# Tuning a minibinder, side chain by side chain

Our target is an HTH-type transcriptional regulator from Bacillaceae.

Here is its sequence: MLTIERHERLLAYLAEHRSIRVSEASKQLNVTEKTIRLDLEALEAKHFLKRVHGGAVLLETETSLLPIQKRQQSHGEKKKEIALKAKTCLADHDVILLDGGSTAVAFAETLGDQPLTVITNDIQVGAELYEKEAIQLIMLGGVRQGTSSALYSTETINMLDAFYVKKAFIGTTGISVKNGLSVLNQQHIEWKKKIITAGEEVILLADSTKFGQTGLMTFAEISALDGIVTDTQIDQSMKAELEKQGIQVY

And here is our 68-residue starting minibinder: GPSEEAIIRIAIELAQYHGLTPAETDQVVDLALDEIFGPNITEEEMEQEIRQLVKLVLKIRERDEKNQ

Predicted structure:
Amino acid sequence: MLTIERHERLLAYLAEHRSIRVSEASKQLNVTEKTIRLDLEALEAKHFLKRVHGGAVLLETETSLLPIQKRQQSHGEKKKEIALKAKTCLADHDVILLDGGSTAVAFAETLGDQPLTVITNDIQVGAELYEKEAIQLIMLGGVRQGTSSALYSTETINMLDAFYVKKAFIGTTGISVKNGLSVLNQQHIEWKKKIITAGEEVILLADSTKFGQTGLMTFAEISALDGIVTDTQIDQSMKAELEKQGIQVY
Amino acid sequence: GPSEEAIIRIAIELAQYHGLTPAETDQVVDLALDEIFGPNITEEEMEQEIRQLVKLVLKIRERDEKNQ
Repeated sequence: MLTIERHERLLAYLAEHRSIRVSEASKQLNVTEKTIRLDLEALEAKHFLKRVHGGAVLLETETSLLPIQKRQQSHGEKKKEIALKAKTCLADHDVILLDGGSTAVAFAETLGDQPLTVITNDIQVGAELYEKEAIQLIMLGGVRQGTSSALYSTETINMLDAFYVKKAFIGTTGISVKNGLSVLNQQHIEWKKKIITAGEEVILLADSTKFGQTGLMTFAEISALDGIVTDTQIDQSMKAELEKQGIQVY
Repeated sequence: GPSEEAIIRIAIELAQYHGLTPAETDQVVDLALDEIFGPNITEEEMEQEIRQLVKLVLKIRERDEKNQ
């Protein structure tokens, strides 16, 4: 049997059964166990599988990862769902604070059919809103960090004390009942904490992938939230626990 | 700037190269889509940002393993 044929059979077996033992593969393919170990080593080097004691397992990326187009579609659908739900939280003439990030941009895209005042530090959010006649945009200034569209400065963060913010919409890297709200970038901590204190109501915008995750640095307990807007793929036991804590989950 | 398709593809490739689990790979993809967007990001900047996200997710793994 040619090496390429044998590799194809090993991968087909892994796709079906998720794991393979060297002894079973040797028997089924009628080659030595040494040959199978060399095959698995070669396939691991190409990132098709992960070797374990006495065999290999399928990289979970092939069994749990969606095709690229499906991931892109799913990502867009979650943001649209969250954006439409968040819009239902608004009353005419609300003064809102809108955090940065791709979900906040998607939310901003839906606005313009009712009068609002929107405060933001994110250039892309501002870009969605500045031509919309019904929207009073307040763009907070600062310095762009890296590739982010958000602007930061201590002076701008402190300007929030001058505003009466009815609803603040905040993003997170992760949320869990135990560890609260977290981020990966410590430079965002002051901004996140300021949002929590600035809004009369604090509403999290987070897709279902953020739940049960904890980033590097916590910025608030979940008790700081009045509501969460998420997509329908949230774990129902997680949703129930959040509601038990007094948080409205939309 | 880079397309969402390019971001997803490179995030998966870099995560798989570094031996991230499927859950960790999903996390890198989701973070990259949240952080890497807009018209003014070059492919080189995008790739650098994704490498940083992989490193941060590995740091989270290390912390979680120490806490077990």

Every structure and every change in binding we discuss is a computer prediction, not a measurement.

## Step 1: Y17H and L33T

We begin with binder Tyr17, in helix 1, which has no steady partner, and Leu33, in helix 2, which rests against target His75. The pair of edits is predicted to diminish binding, so we keep the parent sequence, our best so far. The variant cannot be placed reliably, but perhaps threonine is too short and polar to replace leucine.

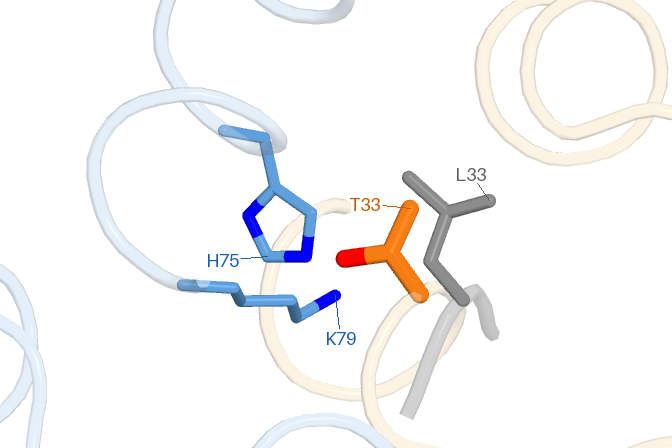
L33T is shown near target His75 and Lys79, with the old side chain gray, the new one orange and target residues blue. Throughout, dashed lines are the polar contacts of just the one model drawn; the discussion ignores those that don't recur across predictions.

## Step 2: D30T and K59E

Binder Asp30, in helix 2, hydrogen-bonds to target Thr209, while Lys59, in helix 3, leans on target Leu216. These edits are predicted to be deleterious, and we drop them. With no trustworthy pose, we cannot tell whether removing one charge or reversing the other matters more.

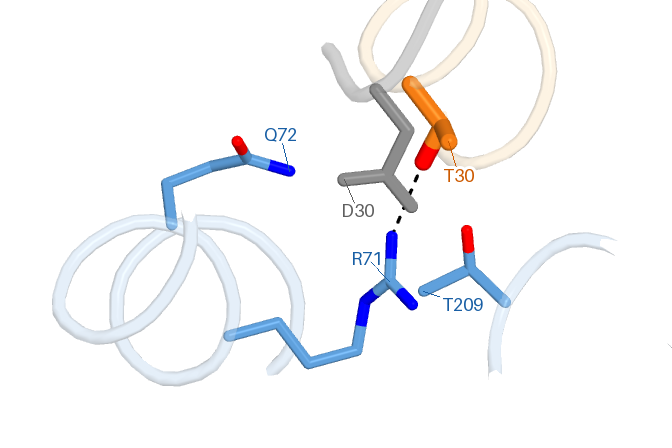
D30T is shown with target Arg71, Gln72 and Thr209.

## Step 3: L33D and K59E

Now acids replace both binder Leu33, on target His75, and binder Lys59, on target Leu216. Predicted binding diminishes, and the parent sequence stays. The geometry is uncertain, though a carboxylate is generally costly to bury where a hydrocarbon chain once sat.

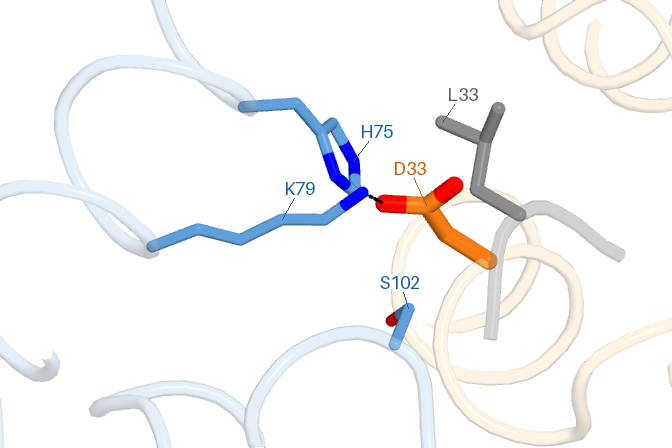
L33D appears beside target His75, Lys79 and Ser102.

## Step 4: I12E and D26E

Both positions meet target Arg71: binder Ile12 lies against it from helix 1, and Asp26 forms a salt bridge from helix 2. The edits are predicted to diminish binding sharply, and neither is kept. No dependable pose emerges. An extra acid near arginine sounds attractive, but it may be a poor trade for isoleucine's nonpolar surface.

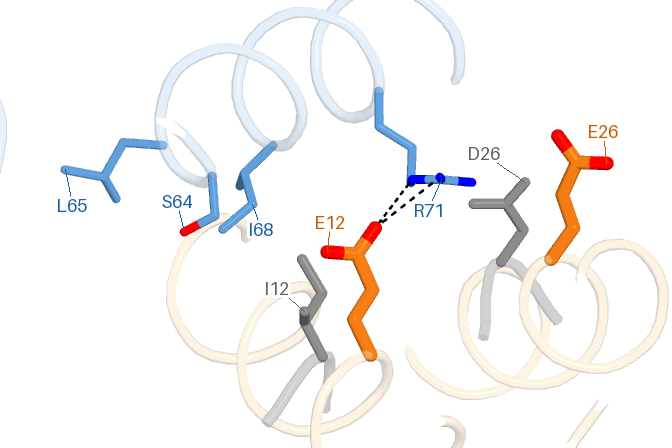
I12E and D26E are shown with target Ser64, Leu65, Ile68 and Arg71.

## Step 5: P22K and K59M

Binder Pro22, early in helix 2, has no lasting target contact, and Lys59 touches target Leu216. This combination is predicted to be deleterious, so we leave it behind. The binder shifts, bringing its Ile36 onto target Gly101 and Ser102, while Met59 only grazes target Leu216. The new Lys22 sits near target Arg71, so repulsion may add to the cost of looser packing.

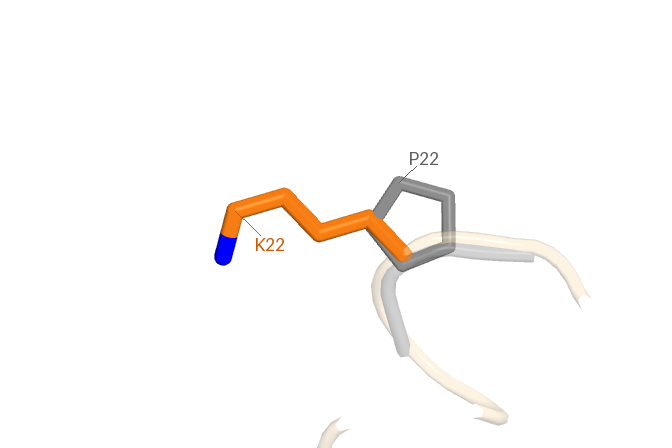
P22K is shown with the old binder laid onto the new pose.

## Step 6: P22Y and D26E

What about tyrosine at the binder's unengaged Pro22, with a longer acid at Asp26, the partner of target Arg71? The prediction is neutral, and the parent sequence stands. Tyr22 meets target Ser64 and Ile68 and hydrogen-bonds to Arg71, while Glu26 preserves the salt bridge. Binder Glu4 and Ile8 lose packing, however, which may cancel the gains. Since D26E is tolerated here, I12E becomes the likelier culprit in step 4.

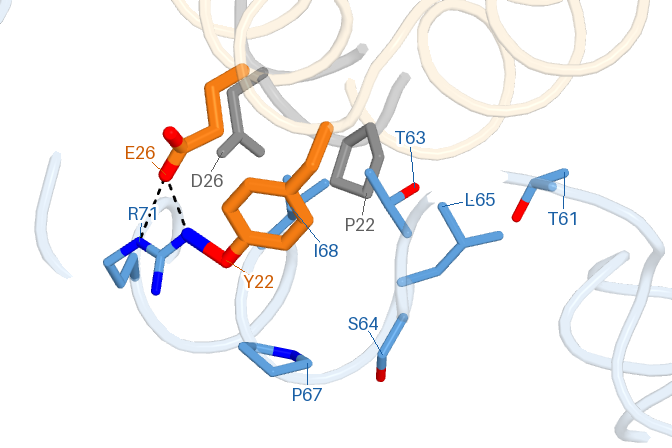
P22Y and D26E appear among target residues including Ser64, Ile68 and Arg71.

## Step 7: D30N and L33A

Here binder Asp30, bonded to target Thr209, loses its charge, and Leu33, against target His75, is trimmed. Together they are predicted to diminish binding, and we discard them. Both new residues still touch their partners, but the hydrogen bond disappears, and binder Ile8 and Lys59 lose contact with target Arg71 and Leu216, respectively. The interface probably loosens as a whole.

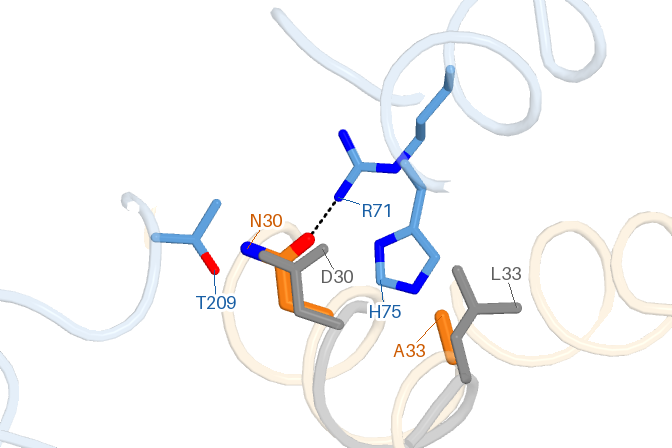
D30N and L33A are shown with target Arg71, His75 and Thr209.

## Step 8: R9Y and L33F

Next, aromatic rings replace binder Arg9, which lies on target Ile68 from helix 1, and Leu33, on target His75. The predicted effect is deleterious, so nothing carries forward. Either ring might fit poorly, but the pose is too uncertain to explain the result.

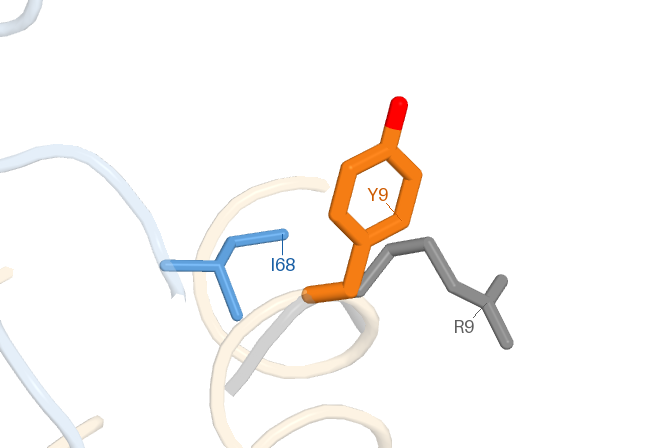
R9Y appears near target Ile68, with the variant laid onto the earlier design's pose.

## Step 9: E4N and E49Q

Binder Glu4, in helix 1, touches target Gln72, and Glu49, in helix 3, hydrogen-bonds to target Thr147. Turning both into amides is predicted to be neutral, and we retain the parent sequence. Asn4 keeps its contact, while Gln49 hardly reaches its partner, suggesting that this hydrogen bond contributes little.

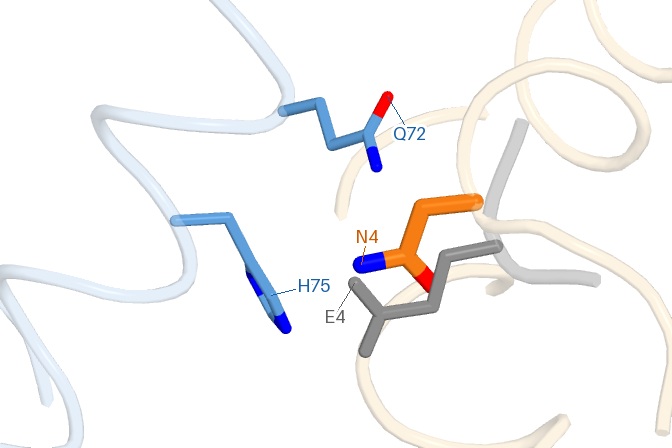
E4N is shown beside target Gln72 and His75.

## Step 10: Q16D and R63Q

Binder Gln16, in helix 1, rests on target Thr61. Binder Arg63, in helix 3, hydrogen-bonds to the backbone of target Thr214 and Gly215. These edits are predicted to be strongly deleterious and are set aside. We have no reliable structure, but the shorter, uncharged glutamine may fail to hold that loop, and the new aspartate could share the blame.

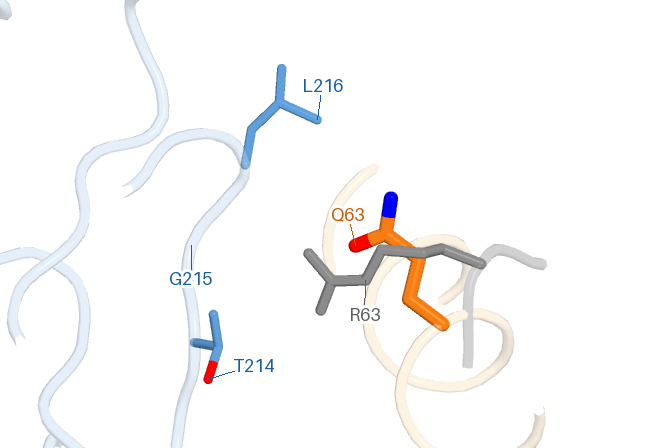
R63Q is shown with target Thr214, Gly215 and Leu216.

## Step 11: Q16K and L33I

We return to binder Gln16, on target Thr61, and Leu33, on target His75. Predicted binding is essentially unchanged, as is our parent sequence. In a shifted pose, Lys16 meets target Phe48, binder Tyr17 reaches target Ile4, and Ile33 stays on target His75. Position 33 seems to suit a leucine-sized aliphatic group, although no step tests it alone.

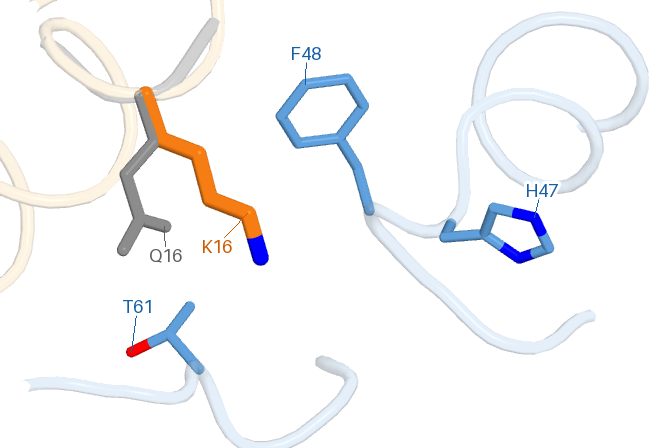
Q16K appears with target His47, Phe48 and Thr61, the old binder laid onto the new pose.

## Step 12: P22V and Q27R

In binder helix 2, Pro22 has no regular partner and Gln27 just brushes target Gln213. The edits are predicted to boost binding, giving us a new parent sequence. Arg27 hydrogen-bonds to target Gln213 and the backbone of Thr214, whereas Val22 scarcely touches target His47, so arginine's long reach is the likelier cause. Elsewhere, binder Gln16 meets target Phe48, and target Lys79 switches its salt bridge from binder Asp34 to Glu4.

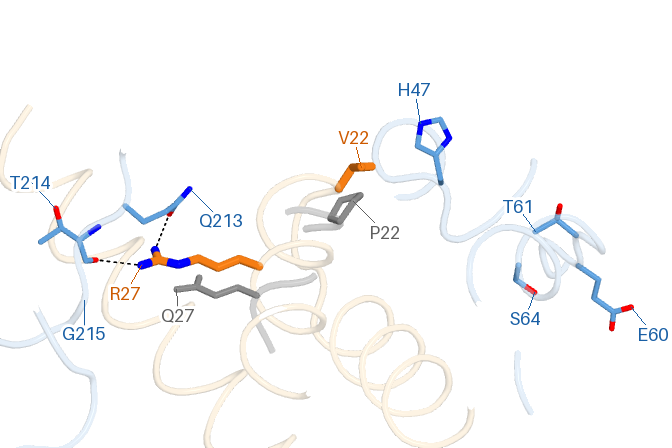
Q27R and P22V are shown among target residues including His47, Gln213 and Thr214.

## Step 13: Q16I and R27L

Now hydrophobic residues replace binder Gln16, on target Phe48, and Arg27, bonded to target Gln213 and Thr214. Predicted binding diminishes greatly, so we stay with step 12. Ile16 contacts target Phe48 and Leu65, but Leu27 cannot make arginine's hydrogen bonds. The pose moves, binder Ile8 loses packing, and binder Asp30 approaches the like-charged target Asp207. Losing the hold on the loop plausibly contributes.

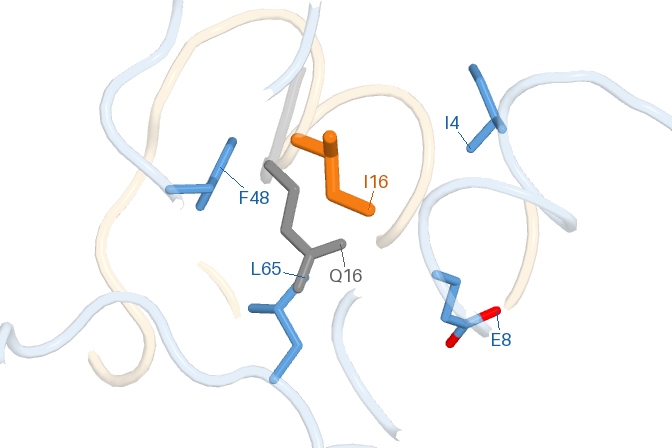
Q16I is shown with target Ile4, Glu8, Phe48 and Leu65.

## Step 14: E4D and E35N

Binder Glu4 touches target Gln72 and pairs with Lys79, while binder Glu35, in helix 2, skims target Thr173. The edits are predicted to be neutral and are not adopted. Neither new residue holds a steady contact. Perhaps the old contacts are dispensable, or a new salt bridge from binder Asp30 to target Arg71 compensates.

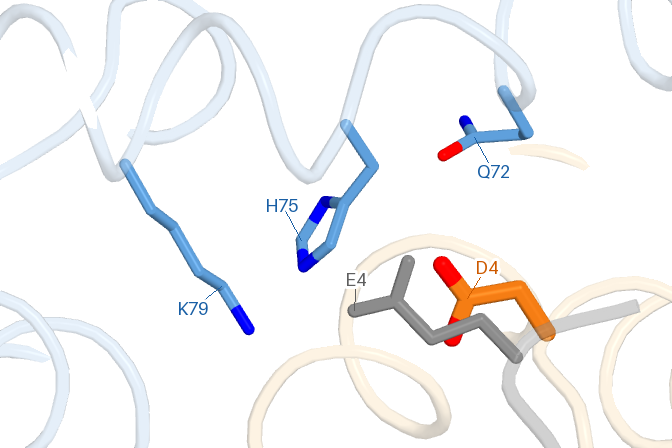
E4D appears near target Gln72, His75 and Lys79.

## Step 15: E13L and V22P

Binder Glu13, in helix 1, has no stable contact, and Val22, grazing target His47, returns to proline. This pair is predicted to be beneficial and enters the parent sequence. The pose shifts, and Leu13 nestles against target Ala15, Phe48 and Leu58, while binder Arg9 and Ile10 reach target Ala15 and Ala12, respectively. Pro22 has no steady partner, so covering this hydrophobic patch probably explains the gain.

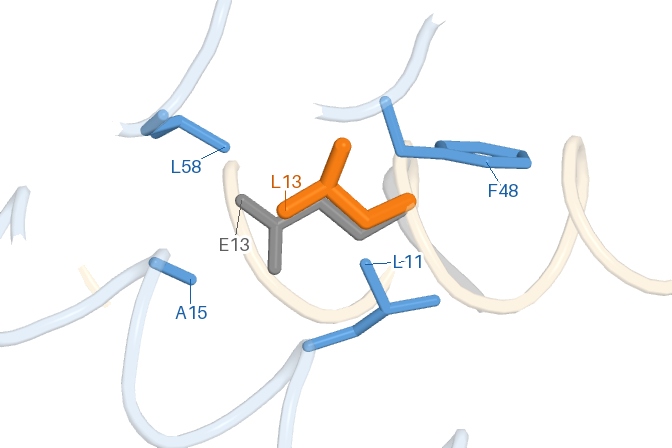
E13L is shown with target Leu11, Ala15, Phe48 and Leu58, the old binder laid onto the new pose.

## Step 16: E43L and E47R

Over in binder helix 3, Glu43 lies against target Glu16, another acid, and Glu47 touches target Arg9 and Ala12. Editing both is predicted to boost binding, and we carry them forward. Leu43 covers target Ala12 and Glu16, and Arg47 forms salt bridges with target Glu5 and Glu8. Better charge matching along this target helix likely outweighs both the nearness of Arg47 to target Arg9 and the backbone hydrogen bonds lost elsewhere.

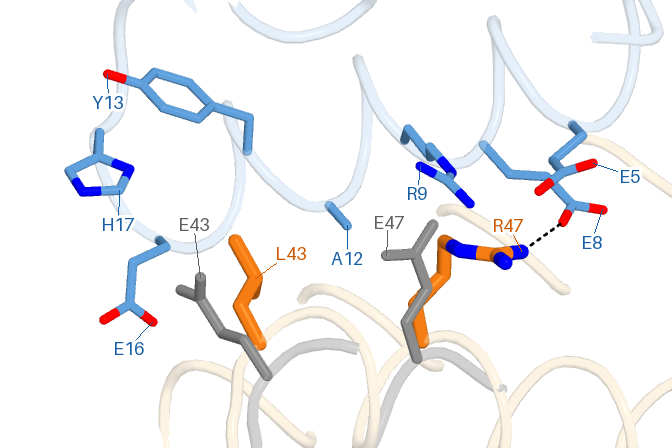
E47R and E43L appear with target residues including Glu5, Glu8, Arg9, Ala12 and Glu16.

## Step 17: I10A and R51S

Both side chains shrink here: binder Ile10, in helix 1, touches target Ala12, and Arg51, in helix 3, forms a salt bridge with target Glu8. The predicted effect is beneficial, and this becomes the parent sequence. Ser51 hydrogen-bonds to target Glu8, while Ala10 only brushes target Ala15. Binder Ala6, Arg9 and Leu43 gain contacts with target Glu16, Leu58 and Tyr13, respectively, so less bulk may let the surfaces settle together.

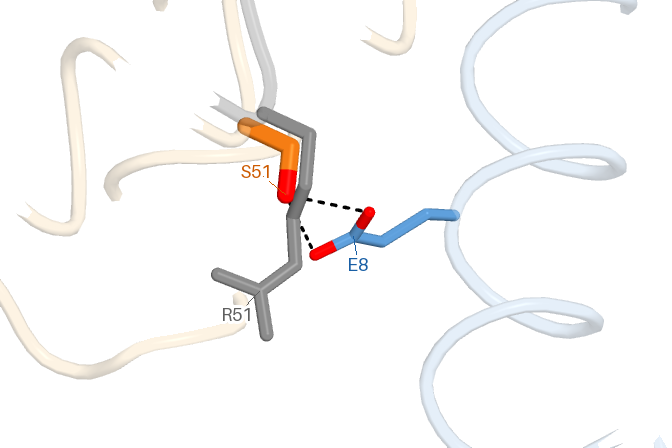
R51S is shown beside target Glu8.

## Step 18: E44D and E45Q

In helix 3, binder Glu44 pairs with target Arg9 near the like-charged target Glu5, and Glu45 rests on target Thr147. The edits are predicted to leave binding about the same, so the parent sequence holds. Asp44 keeps the salt bridge without the close acid, and Gln45 keeps its contact. Any relief may be offset by binder Arg63 losing its bond to target Thr214.

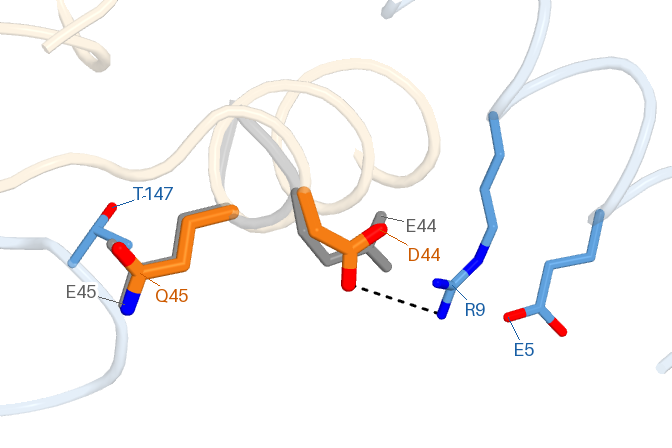
E44D and E45Q are shown with target Glu5, Arg9 and Thr147.

## What this target wants

Our best design comes from step 17 and is predicted to bind far better than the start. It carries I10A, E13L, Q27R, E43L, E47R and R51S.

Here is its sequence: GPSEEAIIRAAILLAQYHGLTPAETDRVVDLALDEIFGPNITLEEMRQEISQLVKLVLKIRERDEKNQ

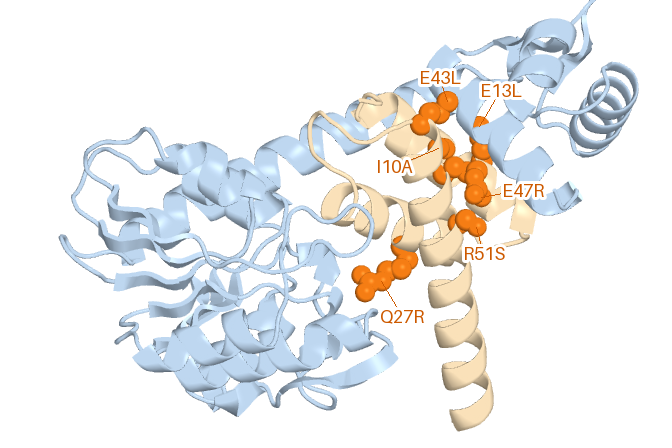
The final complex shows the target in pale blue and the binder in pale orange, with side chains that differ from the start as orange spheres.

Because the edits come in pairs, our lessons about single positions are inferences. Around the target's first helix, the predictions favor leucine at binder position 13, against target Leu11, Ala15, Phe48 and Leu58. They also favor a nonpolar residue at 43, arginine at 47 facing target Glu5 and Glu8, and small residues at 10 and 51.

At the target loop from Gln213 to Leu216, they favor long hydrogen-bond donors, the binder's Arg27 and Arg63, with Lys59 alongside. Near target Arg71, His75 and Thr209, they favor aliphatic side chains at binder positions 12 and 33 and acids at 26 and 30. Binder positions 4, 35, 44, 45 and 49 appear to tolerate modest polar substitutions.

And what should we avoid? The predictions argue against acids at binder positions 12, 13 and 59, and possibly against aspartate or isoleucine at 16 and lysine at 22. They also disfavor small, polar or aromatic replacements for Leu33, and giving up Asp30, Arg27 or Arg63.